Mutations in a minibinder against a bacterial YbhB/YbcL family protein

A phenylalanine on a target loop, cradled by two binder helices, is the most distinctive residue of this site. The target is a bacterial Raf kinase inhibitor-like protein of the YbhB/YbcL family, and the binder is a 66-residue helical minibinder. All structures and binding outcomes here are computed rather than measured.

Target sequence: MTTVLLAIALTIFSPSFEAGGLLPVQFSGYGEDISPELVLENLADEAKYLVVSFCDEDMPFTDEYCHWVCWNIPATDRIPENIPSGAEIDEPFHAVQGVGYGRHKYRGPKPPFHAKHNYHFTVYALDAELNLPSSATLKDVKKAMEGHILQEATIRCWYQKE

Starting binder sequence: SAEERVIRELRRRFPQFSRAVIEAFVANELTPEQKEQIRARGLVKAFVEMYDALRELDDEVDRGTL

Folding the sequences together gives this model.
């Protein structure tokens, strides 16, 4: 008889904002435009790599408008604030950073004028490294992750120009 | 106004969209009917390009270059 242990669900929070709350201005295109710190709980021991994405939920006609995607992050319970720009990252860890919105970097919310948009960060815990060039889209990354996702967690936020 | 300058530039770059659609878009007041008309006319890709342009133009306004 084979016994299967149920995995404890991965959870994600940030010390910098409350889930479902306003993303502080330093993490937006109206401020410093830096990525917030993300903290994981219940990351599986089998997890080898992480993928993080940041998407706009309120772009019409699309389910996910990608602002940030970064993969092959070595499994860790903390993704620090202010991940540097670049197609390949060497600090604080080695990772590949895709094109968010025209650049290899985190691009925070920048809804123009009176718009209020909702966003989400997602972290995927994988059992394998992805073999993709930095030009890969979030769609390409999701396809490459098929069959390798151990856990997934999402934290939501919103932003509106002051 | 900065909004008028942005609308003028979007109208120049995206003549496939009516003035009414562009004005509603910049005001964040697109109706479900307007969105459905954009889809029915096969203009979704062009709309995404226009949204990207709006972000760039708003940035130029904030920097004082538009």
């Amino acid at each position: 008889m084979t016994t299967v242990l149920l995995a404890i669900a991965l959870t994600i929070f940030s010390p910098s904002f409350e889930a479902g709350g306003l993303l502080p201005v330093q993490f937006s295109g109206y401020g410093e435009d830096i990525s917030p710190e993300l903290v994981l709980e219940n990351l599986a021991d089998e997890a080898k790599y992480l993928v993080v994405s940041f998407c706009d939920e309120d772009m019409p006609f699309t389910d996910e408008y990608c602002h940030w995607v970064c993969w092959n992050i070595p499994a860790t319970d903390r993704i620090p604030e202010n991940i540097p720009s670049g197609a390949e990252i060497d600090e604080p860890f080695h990772a590949v950073q895709g094109v968010g919105y025209g650049r290899h970097k985190y691009r925070g919310p920048k809804p123009p004028f009176h718009a209020k948009h909702n966003y989400h960060f997602t972290v995927y815990a994988l059992d394998a490294e992805l073999n993709l060039p930095s030009s890969a889209t979030l769609k390409d990354v999701k396809k490459a992750m098929e069959g390798h996702i151990l856990q997934e967690a999402t934290i939501r936020c919103w932003y509106q120009k002051e | 106004s900065a909004e008028e300058r942005v609308i003028r530039e979007l109208r120049r770059r995206f003549p496939q969209f009516s003035r009414a659609v562009i004005e509603a878009f910049v005001a964040n007041e697109l109706t479900p009917e307007q969105k459905e008309q954009i889809r029915a006319r096969g203009l979704v890709k062009a709309f995404v390009e226009m949204y990207d342009a709006l972000r760039e133009l708003d940035d130029e306004v904030d920097r004082g270059t538009l």

Each mutant is made from, and compared with, the working design, meaning the best sequence up to that point.

For Asp52Glu, predicted binding is on a par with the working design. Asp52, in binder helix 4, hydrogen bonds to target Tyr65, whereas the longer glutamate only grazes that residue. Aspartate stays.

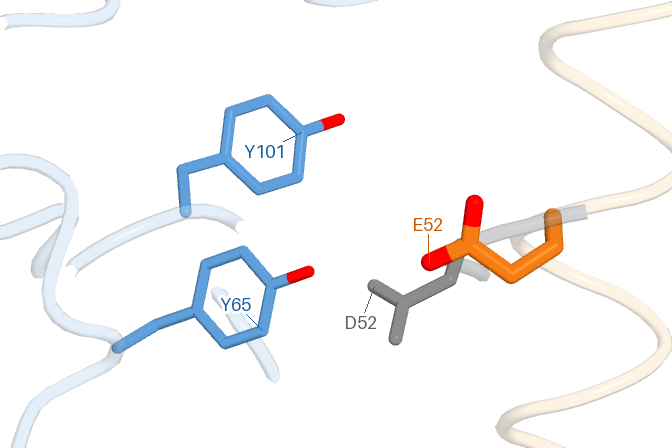
Asp52Glu is shown with the old side chain in gray, the new one in orange, and target Tyr65 and Tyr101 in blue. Each close-up shows one of several predicted models, with close polar atoms joined by dashes; the text counts only contacts that most of the models share.

Asp52Leu is probably indistinguishable from the working design in predicted affinity. Leucine trades the hydrogen bond for packing against target Tyr101, and several other contacts shift. Both substitutions suggest that the bond to target Tyr65 is dispensable in this background. Leucine is not adopted.

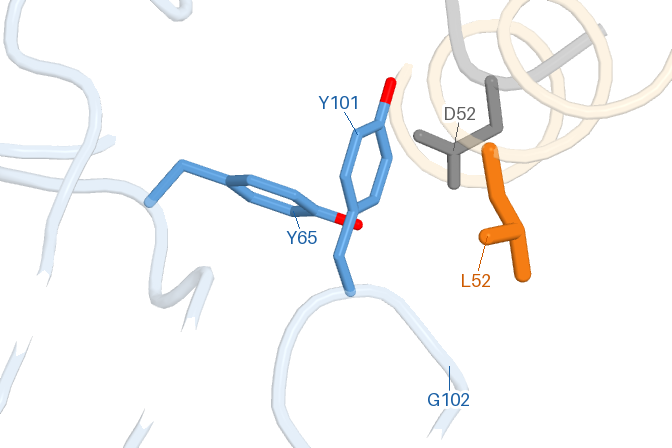
Asp52Leu is shown with target Tyr65, Tyr101 and Gly102.

Following Tyr51Asn, the binder is expected to hold the target more tightly. The helix 4 tyrosine touches target Met59, Pro112 and His117 and hydrogen bonds to the histidine, while asparagine keeps only Met59. Among other shifts, binder Glu3 reaches target Phe113 and binder Arg39 forms a salt bridge with target Glu64. A smaller residue may let the binder settle more favorably. Asn51 is carried forward.

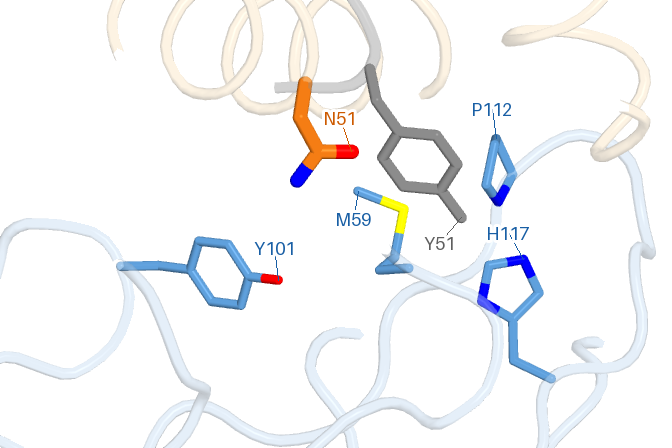
Tyr51Asn is shown with target Met59, Tyr101, Pro112 and His117.

Consider Val48Phe, which raises predicted affinity relative to the working design. Valine at this helix 4 position meets only target Tyr65, but phenylalanine also reaches Met59, Phe61 and Tyr101. The ring plausibly fills a hydrophobic space that valine cannot span. Phe48 is kept.

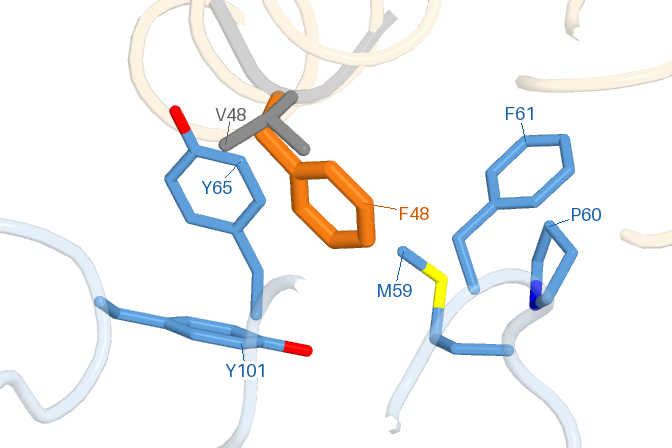
Val48Phe is shown with target Met59, Pro60, Phe61, Tyr65 and Tyr101.

As a result of Val6Met, computed affinity decreases. Either side chain extends from helix 1 to target Phe113, but contacts rearrange elsewhere, and binder Arg39 loses target Phe61 and Glu64. The longer methionine may nudge the binder out of position. Valine stays.

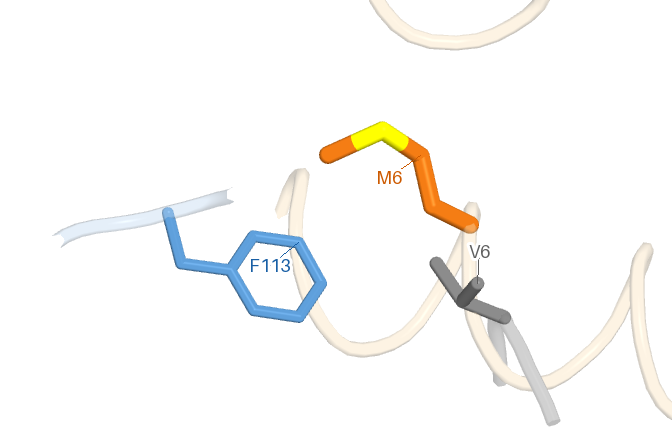
Val6Met is shown with target Phe113.

For Arg39Pro, the predicted result is a loss of binding. Proline preserves this helix 3 contact with target Phe61 but cannot form the salt bridge to target Glu64. It also lacks a backbone amide hydrogen and may distort the helix. Arginine is retained.

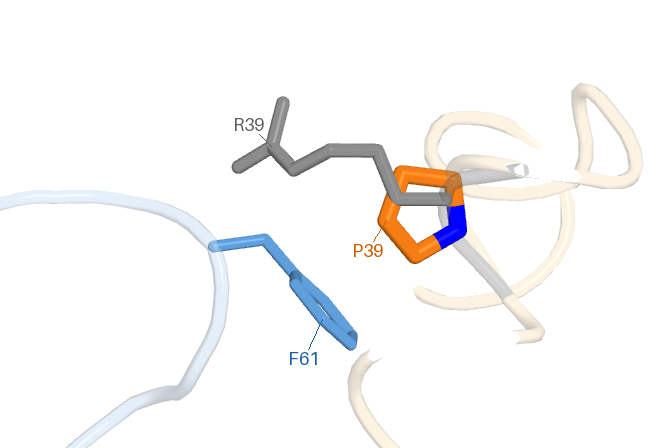
Arg39Pro is shown with target Phe61, with the old binder overlaid on the new pose.

Val6Ile with Arg55Tyr is predicted to bind more loosely than the working design. Isoleucine maintains the contact with target Phe113. In helix 4, Arg55 lies against target Tyr101 and Lys110, near the like charge of Arg107, whereas tyrosine lies against Lys110 and Pro112. Any relief of repulsion appears insufficient, though the loss cannot be assigned to either mutation alone. Neither is kept.

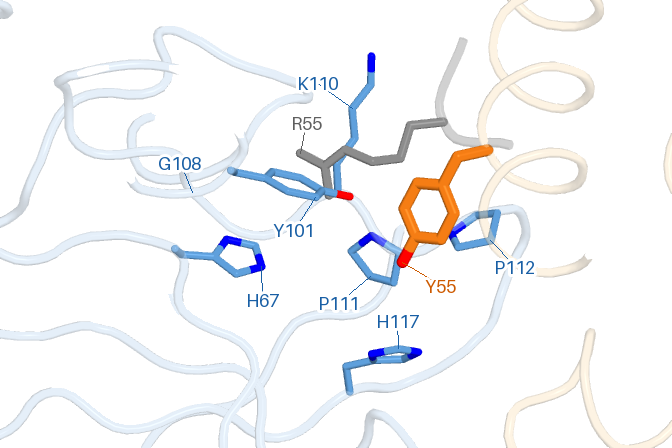
Arg55Tyr is shown with target residues including Tyr101, Lys110 and Pro112.

Following Asp58Leu, the binder is predicted to bind more tightly. Binder Asp58, in helix 4, touches target Pro112, hydrogen bonds to Tyr30 and pairs with Lys161. Leucine gives up both polar bonds and nestles against target Lys110, Pro112 and Phe113. Those rings and the lysine's hydrocarbon stem probably suit a nonpolar partner better than a carboxylate, which is costly to remove from water. Leu58 joins the working design.

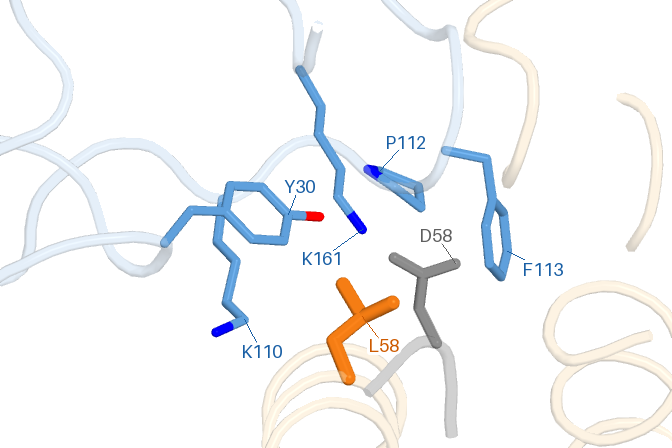
Asp58Leu is shown with target Tyr30, Lys110, Pro112, Phe113 and Lys161.

Consider Val44Ile with Arg55Gly, a helix 4 pair that lowers modelled affinity. Isoleucine meets target Phe61 just as valine does. By this stage Arg55 forms a salt bridge with target Asp33, hydrogen bonds to the Gly108 backbone and rests against Tyr101, Arg107 and Lys110. Glycine forfeits all of this and tends to destabilize helices, making it the likelier cause, although it is not tested alone. Both mutations are dropped.

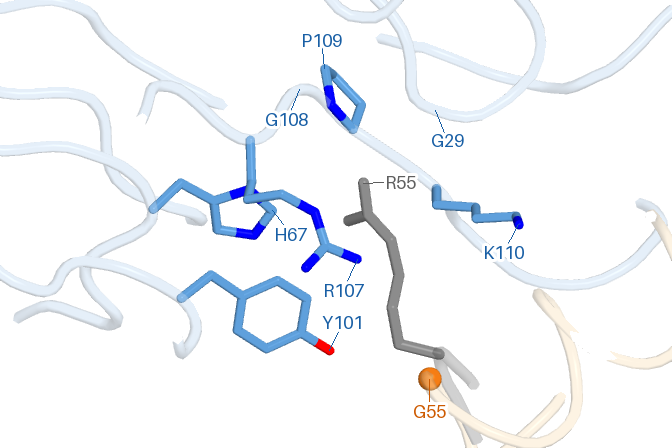
Arg55Gly is shown with target residues including Tyr101, Arg107, Gly108 and Lys110.

As a result of Asn51Phe, predicted affinity falls. In the working design Asn51 now hydrogen bonds to target Tyr65 and Tyr101 besides touching Met59. Phenylalanine contacts the same residues without those bonds. Since tyrosine also ranks below asparagine, this position seems to prefer a small polar group to an aromatic ring. Asparagine stays.

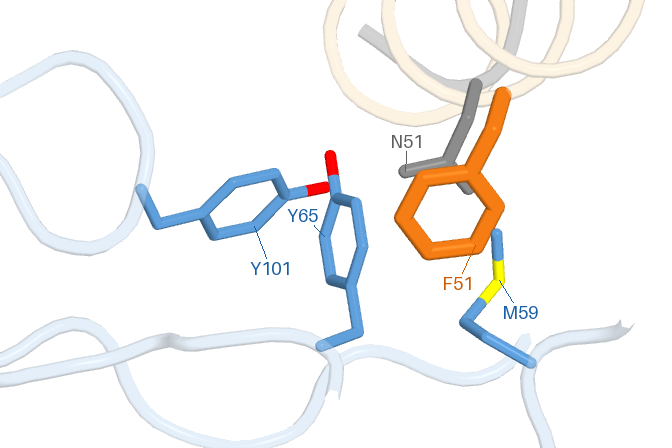
Asn51Phe is shown with target Met59, Tyr65 and Tyr101.

For Glu3Gln, computed binding is about level with the working design. Both side chains lean from helix 1 onto target Phe113, which suggests that the charge matters little to this contact. Glutamate is retained.

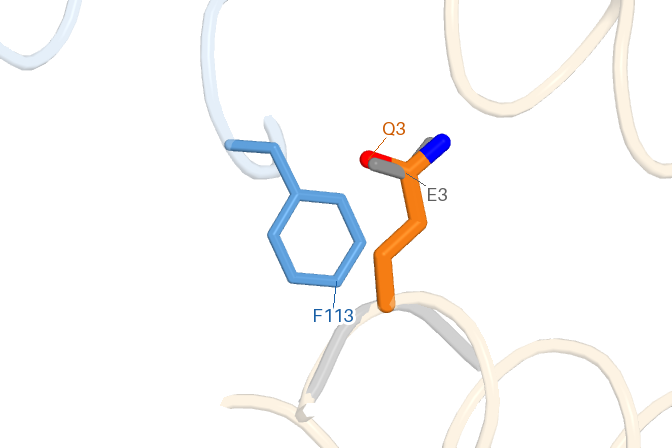
Glu3Gln is shown with target Phe113.

Asn28Thr is probably no different from the working design in modelled affinity. This binder loop residue stays against target His117, and its hydrogen bond moves from the target Lys116 backbone to that histidine. The exchange appears even, and asparagine stays.

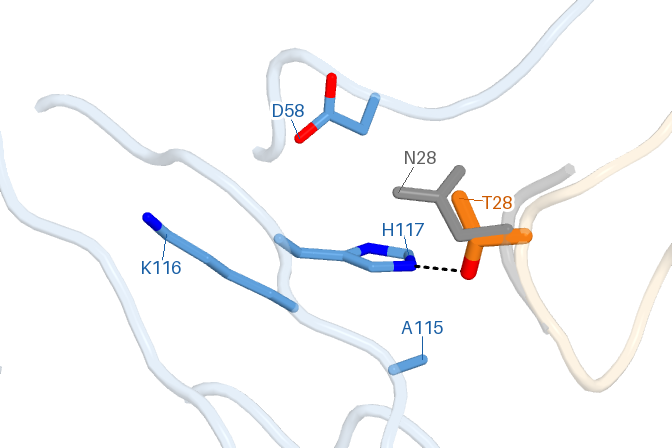
Asn28Thr is shown with target Asp58, Ala115, Lys116 and His117.

Following Glu56Ala, the binder is expected to bind about as tightly as before. Neither side chain at this helix 4 position makes a lasting contact with the target, consistent with the neutral result. Alanine is not adopted.

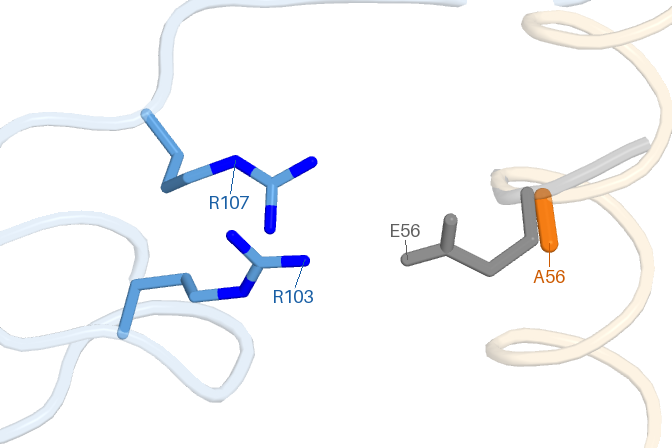
Glu56Ala is shown with target Arg103 and Arg107.

Consider Val26Phe with Glu56Tyr, which together raise predicted affinity. In helix 2, phenylalanine covers target Pro112 and Phe113, as valine does. Unlike glutamate, Tyr56 engages the target, lying against Tyr101 and hydrogen bonding to its backbone and to Arg107. Binder Phe25 and Leu30 also gain contact with target Pro60, while binder Asn28 releases target Lys116 and His117. Either new ring could contribute, and both are carried forward.

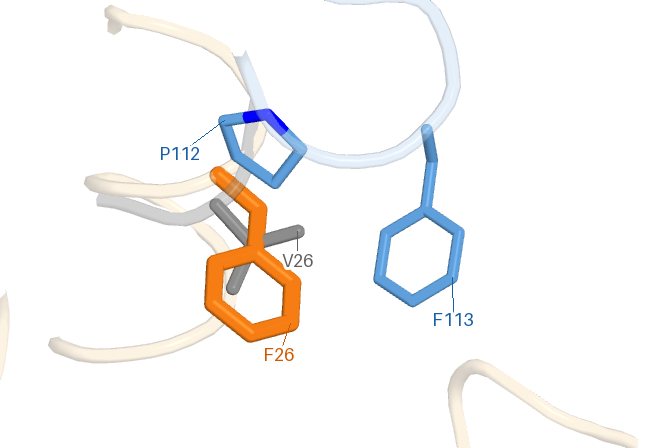
Val26Phe is shown with target Pro112 and Phe113.

As a result of Ala2Trp, computed affinity drops sharply. The helix 1 alanine only brushes target Phe113. Tryptophan presses against that ring, while binder Val6 and Leu58 lose it and binder Tyr56 loses its bond to target Arg107. The bulky indole seems to displace better-placed partners. Alanine stays.

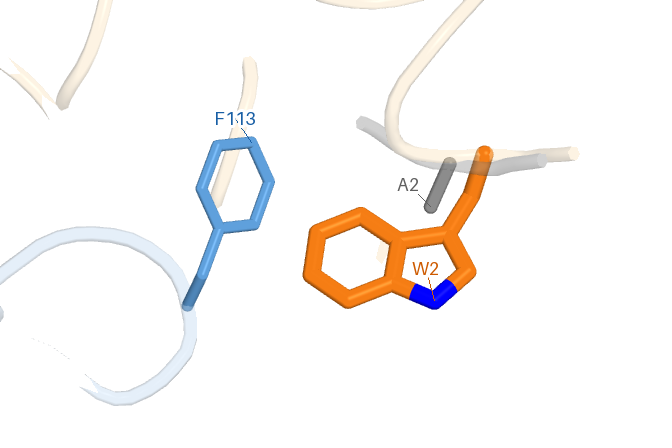
Ala2Trp is shown with target Phe113.

For Leu54Phe, the prediction is a large loss of binding. Both helix 4 side chains touch target Pro112, but in the mutant binder Phe47 loses target Met59, and binder Tyr56 loses its packing with target Tyr101 and its bond to Arg107. The rigid ring may wedge the helix away from the surface. Leucine is retained.

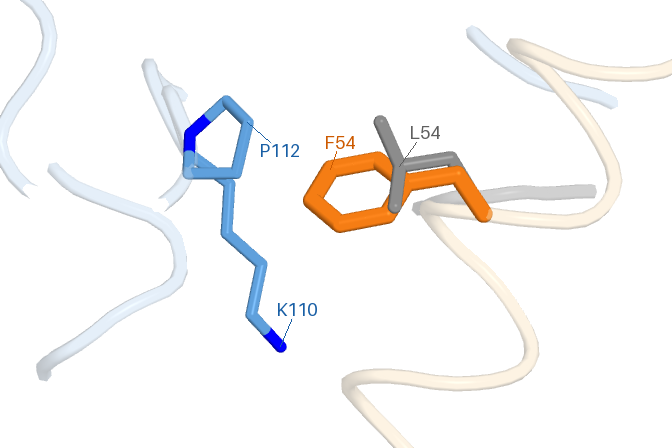
Leu54Phe is shown with target Lys110 and Pro112.

The best design overall carries Val26Phe, Val48Phe, Tyr51Asn, Glu56Tyr and Asp58Leu. It ranks far above the start in predicted binding, and its interface is modelled with confidence.

Final binder sequence: SAEERVIRELRRRFPQFSRAVIEAFFANELTPEQKEQIRARGLVKAFFEMNDALRYLLDEVDRGTL

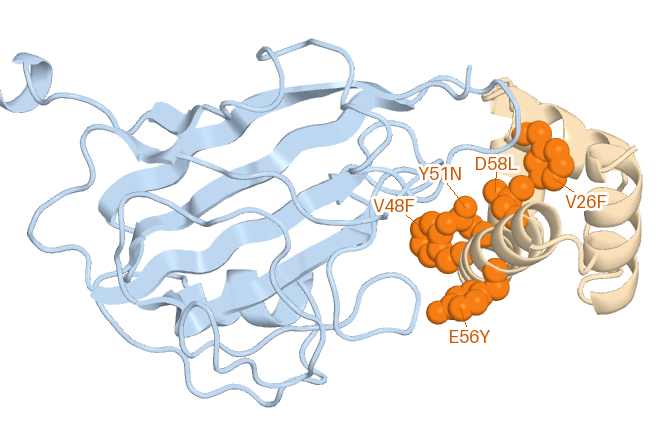
The final complex is shown with the target in pale blue, the binder in pale orange and side chains that differ from the start as orange spheres.

The predictions favor a binder that covers two hydrophobic loop patches, with helix 4 spanning them. At target Met59, Pro60 and Phe61, they favor an aromatic residue at binder position 48, alongside Phe25, Val44, Phe47 and helix 3. At target Pro112 and Phe113, they favor leucine at binder positions 54 and 58, valine at 6 and a small residue at 2.

Between the patches, the preferred binder residues can hydrogen bond: a compact asparagine at 51 facing target Tyr101, and arginine at 55 reaching target Asp33 and Gly108. The evidence for Arg55 comes only from paired mutations, as does that for Tyr56 and Phe26, which are favored together. Binder positions 3, 28 and 52 tolerate the substitutions tried. The predictions disfavor aromatic bulk at positions 2, 51 and 54, methionine at 6, proline at 39 and, less certainly, replacement of Arg55.